# Nanobody mutations against a Lysobacter daejeonensis PqqD family protein

The site on this PqqD family protein from Lysobacter daejeonensis mixed exposed β-strands with neighbouring helices, and greasy side chains with acidic ones. A binder had to cover the nonpolar surface while compensating any polar group it stripped of water. All structures and binding effects here were computed, and only experiments could confirm them.

Target sequence: MASNAHLSPDVRMQVTGTESVLLDLRSERYFGLNAVGTRVWQLLTANPSLQAAHQAVLQEYEVGADQLAQDMLTLVAQLAEAGLLTLDA

Starting nanobody: EVQLVESGGGLVQPGGSLRLSCAASGRTSRIHKMGWFRQAPGKGRELVASISWRDGSTYYPDSVEGRFTISRDNAKRMVYLQMNSLRAEDTAVYYCAALGDRKGFLYIIYWGQGTQVTVSS

Computed backbone of the complex, before any changes:
């Protein structure tokens, strides 16, 4: 959680209740996010710190800190592999 | 692994109604949610209705709230979009979509081929 995630400026989000759909304008691919994934994306839009996003979600949801960190790292890896964000080392 | 086929599009007058149908086949047991998107010329696809496969809860954006109704028939593996009080700005290609095969927080989206809806005098 010490990394920063820099969201692609070419991604558009439509929020759909608590979930969302992302459109990558460069690849024209669509991706769906559940409620927690949507909140993580929104937090990273304002602040690229994964640690800050992790702390914010912990305050908003009743989840275990370690499980949340694992799930967030998995999401970020998936989004990075898809080209929707880049990670600092 | 999921195939979607839309039908029911066509030409309709403003104020009219139209019902779209979507037949799902393949590995439908993995579907989490189904929805309808539309795409006007020169624009990206926007969600206009969705329904949870598990509990039937629905979502509509403000632009169609009160006019569009999504429903499902699990026995027939069908999803429907009832569109009432249609307006010229509803003209678009309508796509059925299935959200499934989730890994963590991310869904894979499957698309149909689209069906044209034209609202014109």

Numbering is sequential along each chain rather than by an antibody scheme. The starting binder laid CDR3 along target Tyr30 to Asn34, with support from its framework, CDR1 and CDR2. Each variant was made from the baseline, the best design up to that point, and compared with it.

## 1. L99F

The predicted verdict on L99F was improved binding. Leu99, in the binder's CDR3, had made no steady contact, whereas phenylalanine reached target Val21. The larger ring probably covered nonpolar strand surface beyond the reach of leucine. This variant became the baseline.

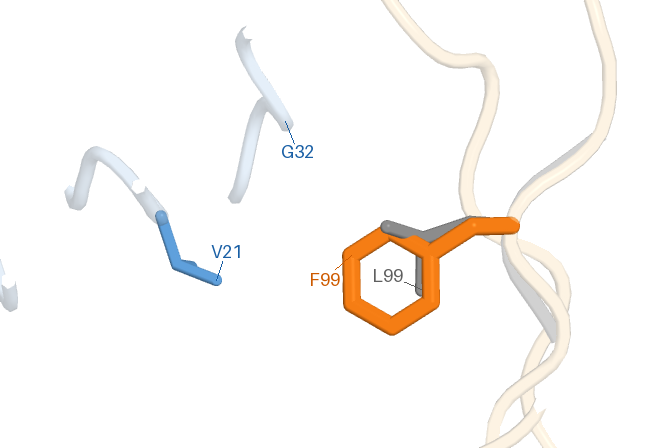
L99F beside target Val21 and Gly32, with the old side chain gray, the new one orange and target residues blue. The close-ups each come from a single predicted structure, whose polar contacts are dashed; the description keeps to bonds found in a majority of the models.

## 2. R102K/F105Y/L106Y

The binder bearing R102K/F105Y/L106Y was predicted to stick about as well as the baseline. CDR3 position 102 stayed out of contact. Tyr105 kept most of the phenylalanine's contacts with the target helices, losing Met72, while Tyr106 traded target Leu75 for Leu79. The tyrosines apparently fitted without adding much, and the baseline stood.

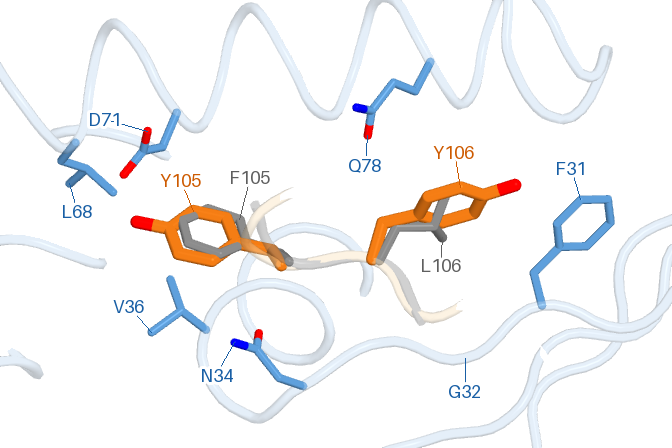
F105Y and L106Y near target Phe31, Asn34, Asp71 and Gln78.

## 3. F105G/Y107L/I109P

F105G/Y107L/I109P left predicted binding roughly unchanged. Gly105 gave up all the ring's packing but kept its backbone hydrogen bond to target Asn34. Leu107 likewise kept its backbone bond to target Gly32 while releasing Glu19, which binder His32 picked up. Pro109 touched target Tyr30 but lost Phe31. The surviving backbone pairing may explain why so much side chain could go. The baseline was retained.

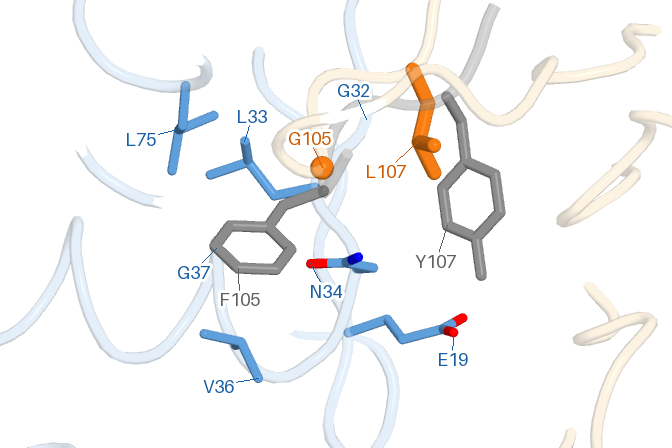
F105G and Y107L with target Glu19, Gly32, Asn34 and Leu75.

## 4. K103G/Y107L

For K103G/Y107L, the computed verdict was greatly improved binding. Binder Lys103 had only grazed target Gln78, and glycine made no steady contact. Leu107 lay against target Gly32, Leu33 and Asn34, giving up the tyrosine's hydrogen bond to Glu19. Binder His32 bonded to that glutamate instead, and the backbone of binder Gly104 bonded to target Asn34.

A more pliable loop and a less crowded glutamate may both have helped, but neither mutation was tested alone. Both entered the baseline.

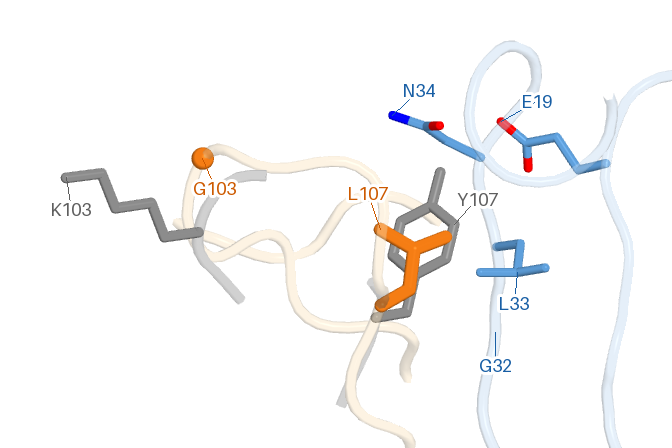
Y107L and K103G with target Glu19, Gly32, Leu33 and Asn34.

## 5. S52R/F105G/I109P

With S52R/F105G/I109P, the binder was expected to hold on about as well as the baseline. In CDR2, Arg52 formed a salt bridge with target Glu19 where serine had made no steady contact. Gly105 shed the helix packing, Pro109 lost target Phe31, and binder Leu47 left target Gln14 and Thr16. Gains and losses may have cancelled, and nothing was carried forward.

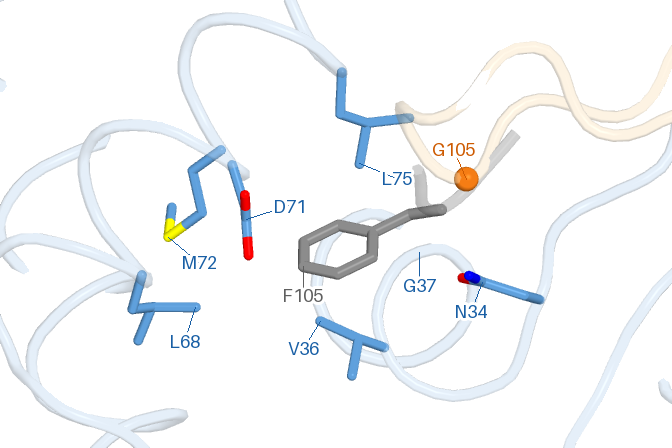
F105G facing target Asn34, Val36, Asp71 and Leu75.

## 6. G104I/F105W/I109Y

G104I/F105W/I109Y made predicted binding far worse. No reliable pose emerged, so the new contacts were unknown. All three mutations enlarged CDR3 residues that had met the target: Gly104 at Asn34, Phe105 at the helices, and Ile109 at Tyr30 and Phe31. Crowding was a plausible cause, and the variant was dropped.

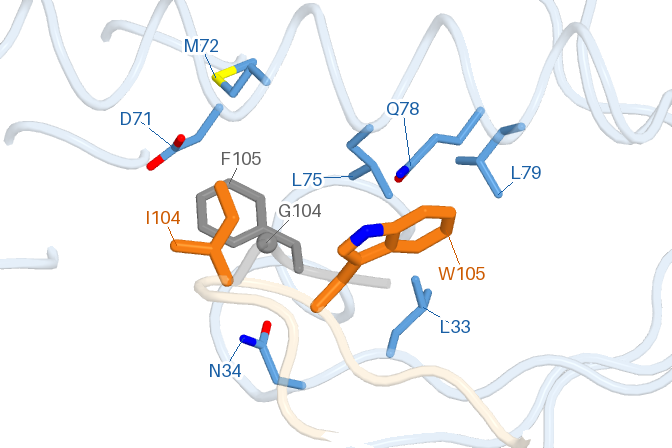
F105W and G104I laid onto the earlier design's pose, near target Asn34, Asp71 and Leu75.

## 7. G104Y/I109H

The modelled verdict on G104Y/I109H was sharply reduced binding, with no dependable pose. Tyrosine could have restricted the backbone that let binder Gly104 bond to target Asn34, while histidine put a polar ring where Ile109 had met two target aromatics. Either might have been responsible, and neither was kept.

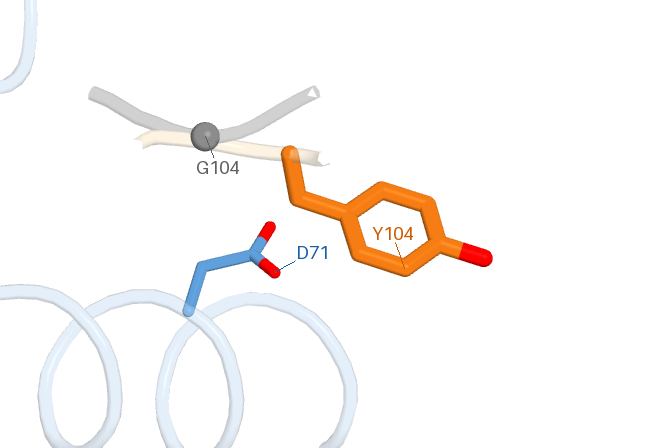
G104Y laid onto the earlier design's pose, near target Asp71.

## 8. S57D

The binder carrying S57D was predicted to stick much as the baseline did. Neither serine nor aspartate at this CDR2 position touched the target steadily, so the added charge probably faced solvent. Ser57 stayed.

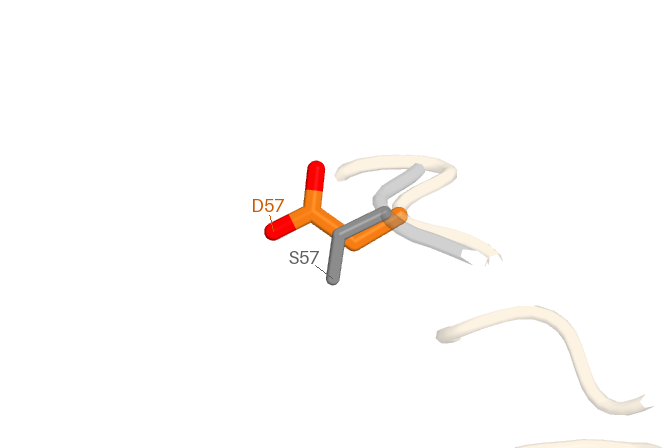
S57D, with no target residue close enough to be drawn.

## 9. I109Y

I109Y made the binder far worse in predicted binding and left it without a trustworthy pose. Ile109 had rested on target Tyr30 and Phe31, and a long, rigid phenol probably could not fit there. This mutation could by itself have accounted for variant 6, which therefore said little about its other two. The baseline stood.

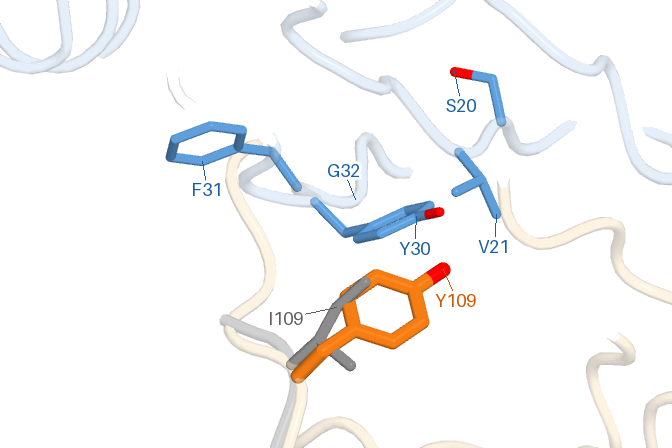
I109Y with target Val21, Tyr30, Phe31 and Gly32.

## 10. G104A/F105K/L107A

The prediction for G104A/F105K/L107A was much weaker binding. Lys105 gained a salt bridge to target Asp71, but the backbone bonds from binder positions 104 and 105 to target Asn34 disappeared. Ala107 touched only target Gly32, and binder His32 lost Glu19. The new charge pair apparently could not make up for a loosened hold on the strand, and the variant was set aside.

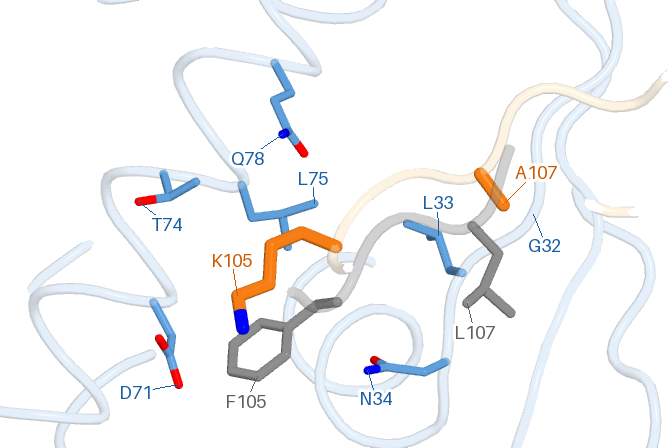
F105K and L107A with target Gly32, Asn34, Asp71 and Leu75.

## 11. K33T/Y59K

The binder bearing K33T/Y59K was predicted to stick worse than the baseline. In CDR1, Thr33 reduced the salt bridge with target Glu19 to a hydrogen bond. In CDR2, Lys59 lay against target Val15 and Thr16, where tyrosine had covered Thr16 and Gly17. Losing the charge pair or the ring could each have been costly. Neither mutation was kept.

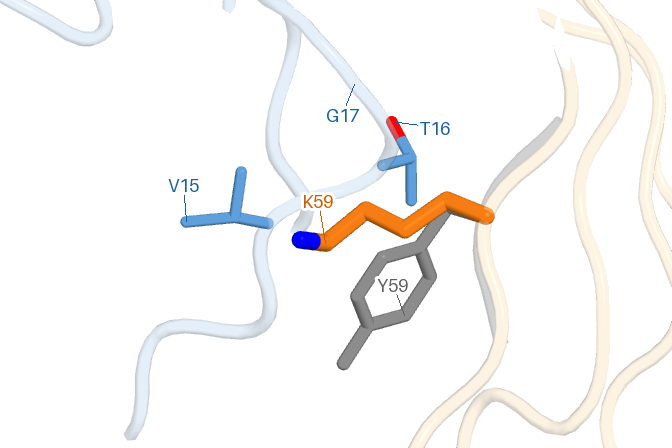
Y59K near target Val15, Thr16 and Gly17, with the old binder laid onto the new pose.

## 12. F105L/L107I/I109T

F105L/L107I/I109T lowered predicted binding. Leu105 and Ile107 preserved both backbone bonds and much of the packing, but Thr109 lost target Phe31 and only brushed Tyr30 and Gly32. A small polar residue may have suited that aromatic patch poorly, although the branching of Ile107 was also a suspect. The baseline was retained.

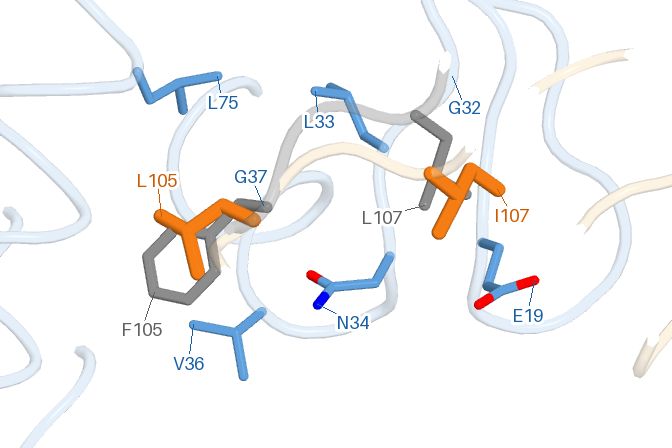
F105L and L107I with target Glu19, Gly32, Asn34 and Leu75.

## 13. K33Y/L107Y

The computed verdict on K33Y/L107Y was greatly reduced binding. Tyr33 leaned on target Glu19 without the lysine's salt bridge. Tyr107 regained its hydrogen bond to that glutamate, while binder His32 stopped packing against it. Two neutral rings were probably a poor exchange for a positive charge beside the carboxylate, and both were discarded.

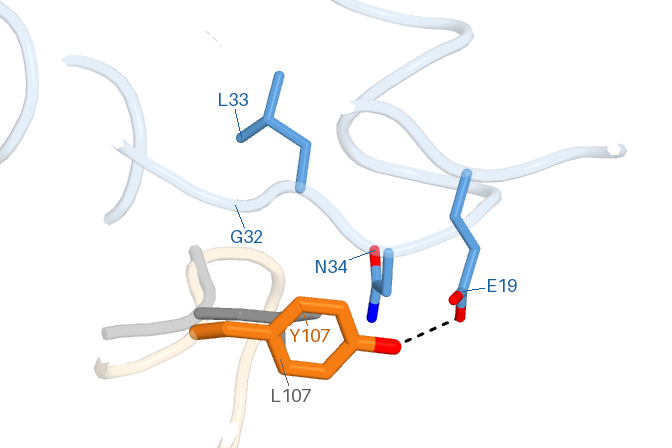
L107Y with target Glu19, Gly32, Leu33 and Asn34.

## 14. Y59K/F105A/L106V

With Y59K/F105A/L106V, the binder was expected to stick far worse than the baseline. Lys59 hardly reached the target, Ala105 kept only its backbone bond and a contact with target Leu75, and Val106 lost the leucine's packing on target Phe31. Because glycine had been tolerated at 105, the changes at 59 and 106 seemed likelier causes. The baseline stood.

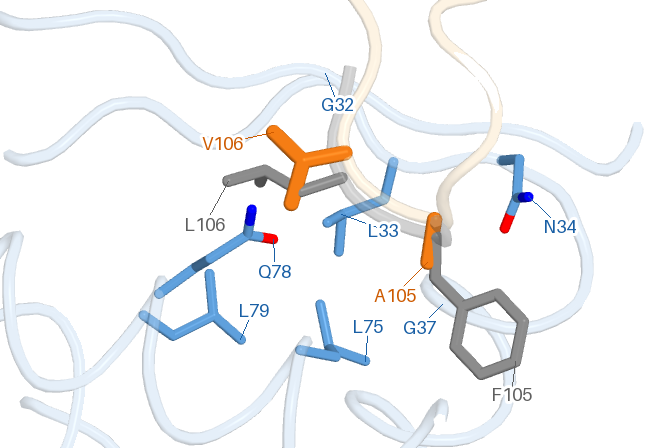
F105A and L106V with target Leu33, Asn34, Leu75 and Gln78.

## 15. K33R/F105G/I109P

K33R/F105G/I109P weakened predicted binding. Arg33 preserved the salt bridge to target Glu19, while Gly105 and Pro109 shed the same packing as before. Variant 5 had shared those two mutations and held level, suggesting that adding an arginine at 52 served better than swapping one in at 33. Nothing was carried forward.

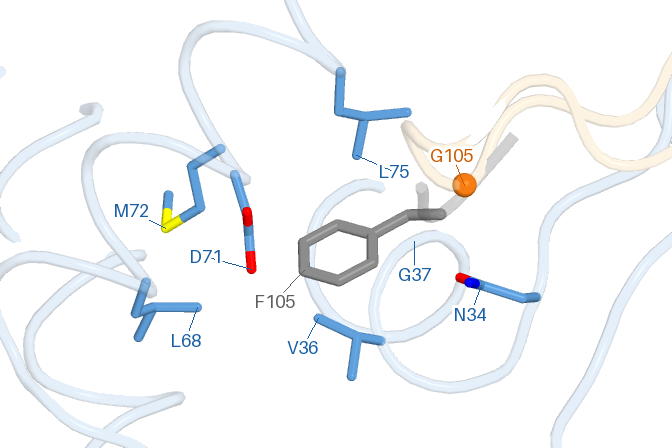
F105G facing target Asn34, Gly37, Met72 and Leu75.

## 16. S52R/R102A/F105G

The predicted verdict on S52R/R102A/F105G was improved binding. Arg52 added a salt bridge to target Glu19, and the backbone of Ala102 bonded to target Gln78, where arginine had made no steady contact. Gly105 kept its bond to target Asn34, though Gly104 lost its own.

Unlike variant 5, this design retained Ile109 and shortened residue 102, and either difference could have mattered. All three mutations entered the baseline.

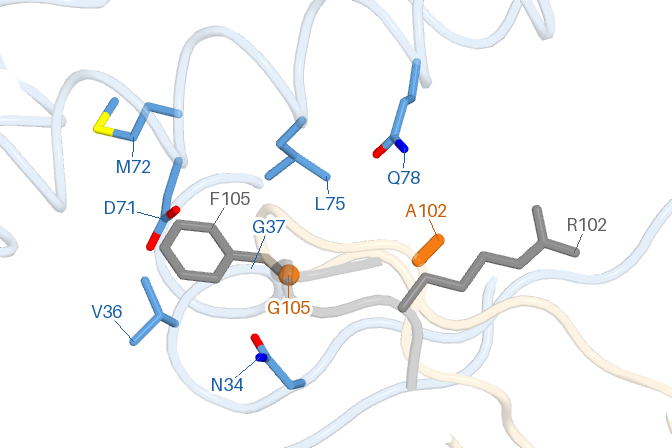
F105G and R102A with target Asn34, Asp71, Leu75 and Gln78.

## 17. H32R/L107I

The binder bearing H32R/L107I was predicted to stick worse than the baseline. Despite its charge, Arg32 in CDR1 made no steady contact, forfeiting the histidine's hydrogen bond to target Glu19. Ile107 matched the leucine's contacts, but binder Phe99 lost target Val21 and Gly32. Either lost interaction might explain the decline, and the variant was dropped.

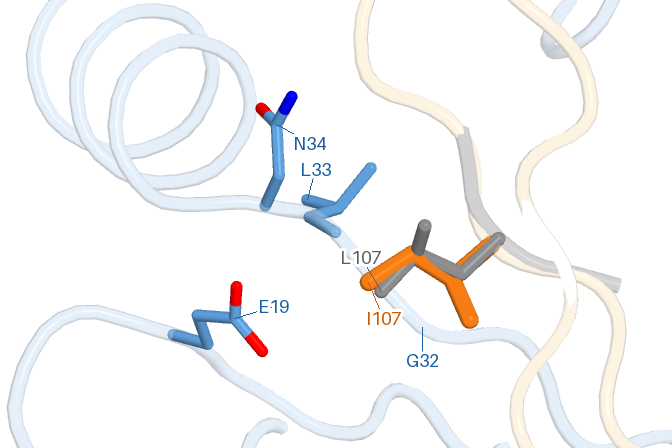
L107I with target Glu19, Gly32, Leu33 and Asn34.

## 18. Y59I/L107H

Y59I/L107H made predicted binding far worse, and no credible pose was found. Isoleucine removed the ring that had rested on target Thr16, and histidine put a polar group where leucine had covered target Gly32 to Asn34. Without contacts the cause remained open. The baseline stood.

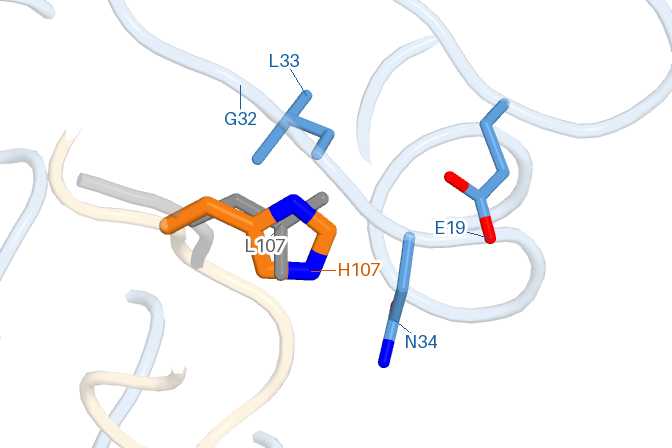
L107H with target Glu19, Gly32, Leu33 and Asn34.

## 19. R52I/Y59F/I109L

For R52I/Y59F/I109L, the computed verdict was essentially unchanged binding. Ile52 gave up the salt bridge and only skimmed target Glu19. Phe59 covered target Thr16 and Gly17, and Leu109 kept both Tyr30 and Phe31. The conservative swaps appeared to fit, and the lost bridge was either dispensable or offset by them. The baseline was retained.

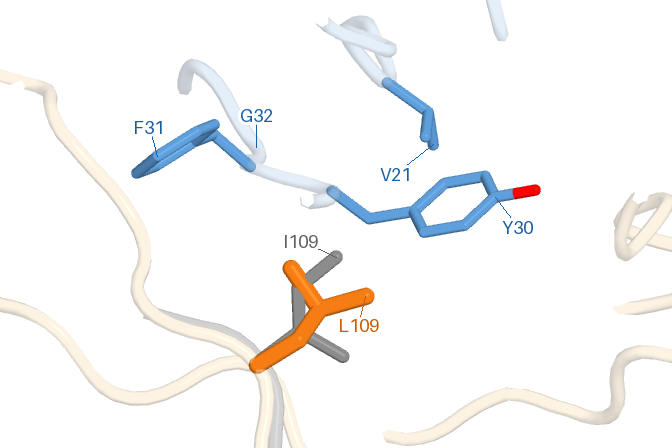
I109L with target Val21, Tyr30, Phe31 and Gly32.

## The resulting design

The best design was variant 16, carrying S52R/L99F/R102A/K103G/F105G/Y107L relative to the start. It was predicted to bind far better than the starting nanobody, with a confidently modelled interface.

Final sequence: EVQLVESGGGLVQPGGSLRLSCAASGRTSRIHKMGWFRQAPGKGRELVASIRWRDGSTYYPDSVEGRFTISRDNAKRMVYLQMNSLRAEDTAVYYCAAFGDAGGGLLIIYWGQGTQVTVSS

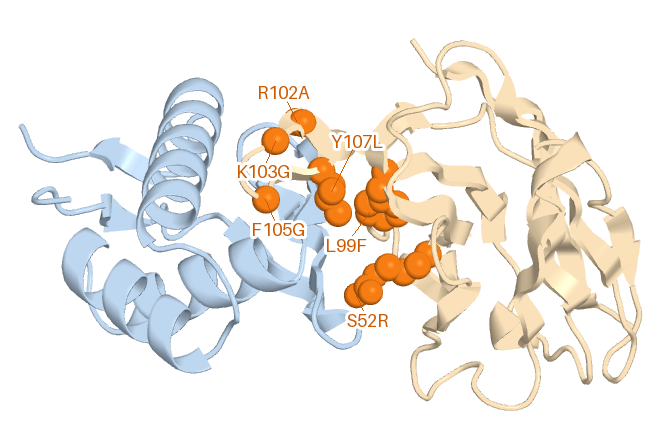
The whole final complex, with the target pale blue, the binder pale orange and side chains that differ from the start as orange spheres.

## What the target wants from a binder

The predictions favored a CDR3 paired with the target strand, through backbone bonds from binder positions 105 and 107 to target Asn34 and Gly32. Position 105 needed no large side chain. Around this pairing they favored nonpolar cover: Phe99 on target Val21, Leu106 on Phe31 and Gln78, Leu107 over Gly32 to Asn34, and isoleucine or leucine at 109 on Tyr30 and Phe31. Small residues at 102 to 104 accompanied the best design.

Target Glu19 was best served by binder His32 and Lys33, with Arg52 as a possibly optional extra. An aromatic ring at binder position 59 suited target Thr16. Framework Phe37, Arg45, Leu47 and Trp111 completed the interface but were never varied.

The clearest thing to avoid was tyrosine at binder position 109. The predictions also disfavored polar residues there, replacing Gly104 or Lys33, losing the ring at 59, shortening Leu106, and alanine, isoleucine or histidine at 107, though these were seen only in combination with other mutations.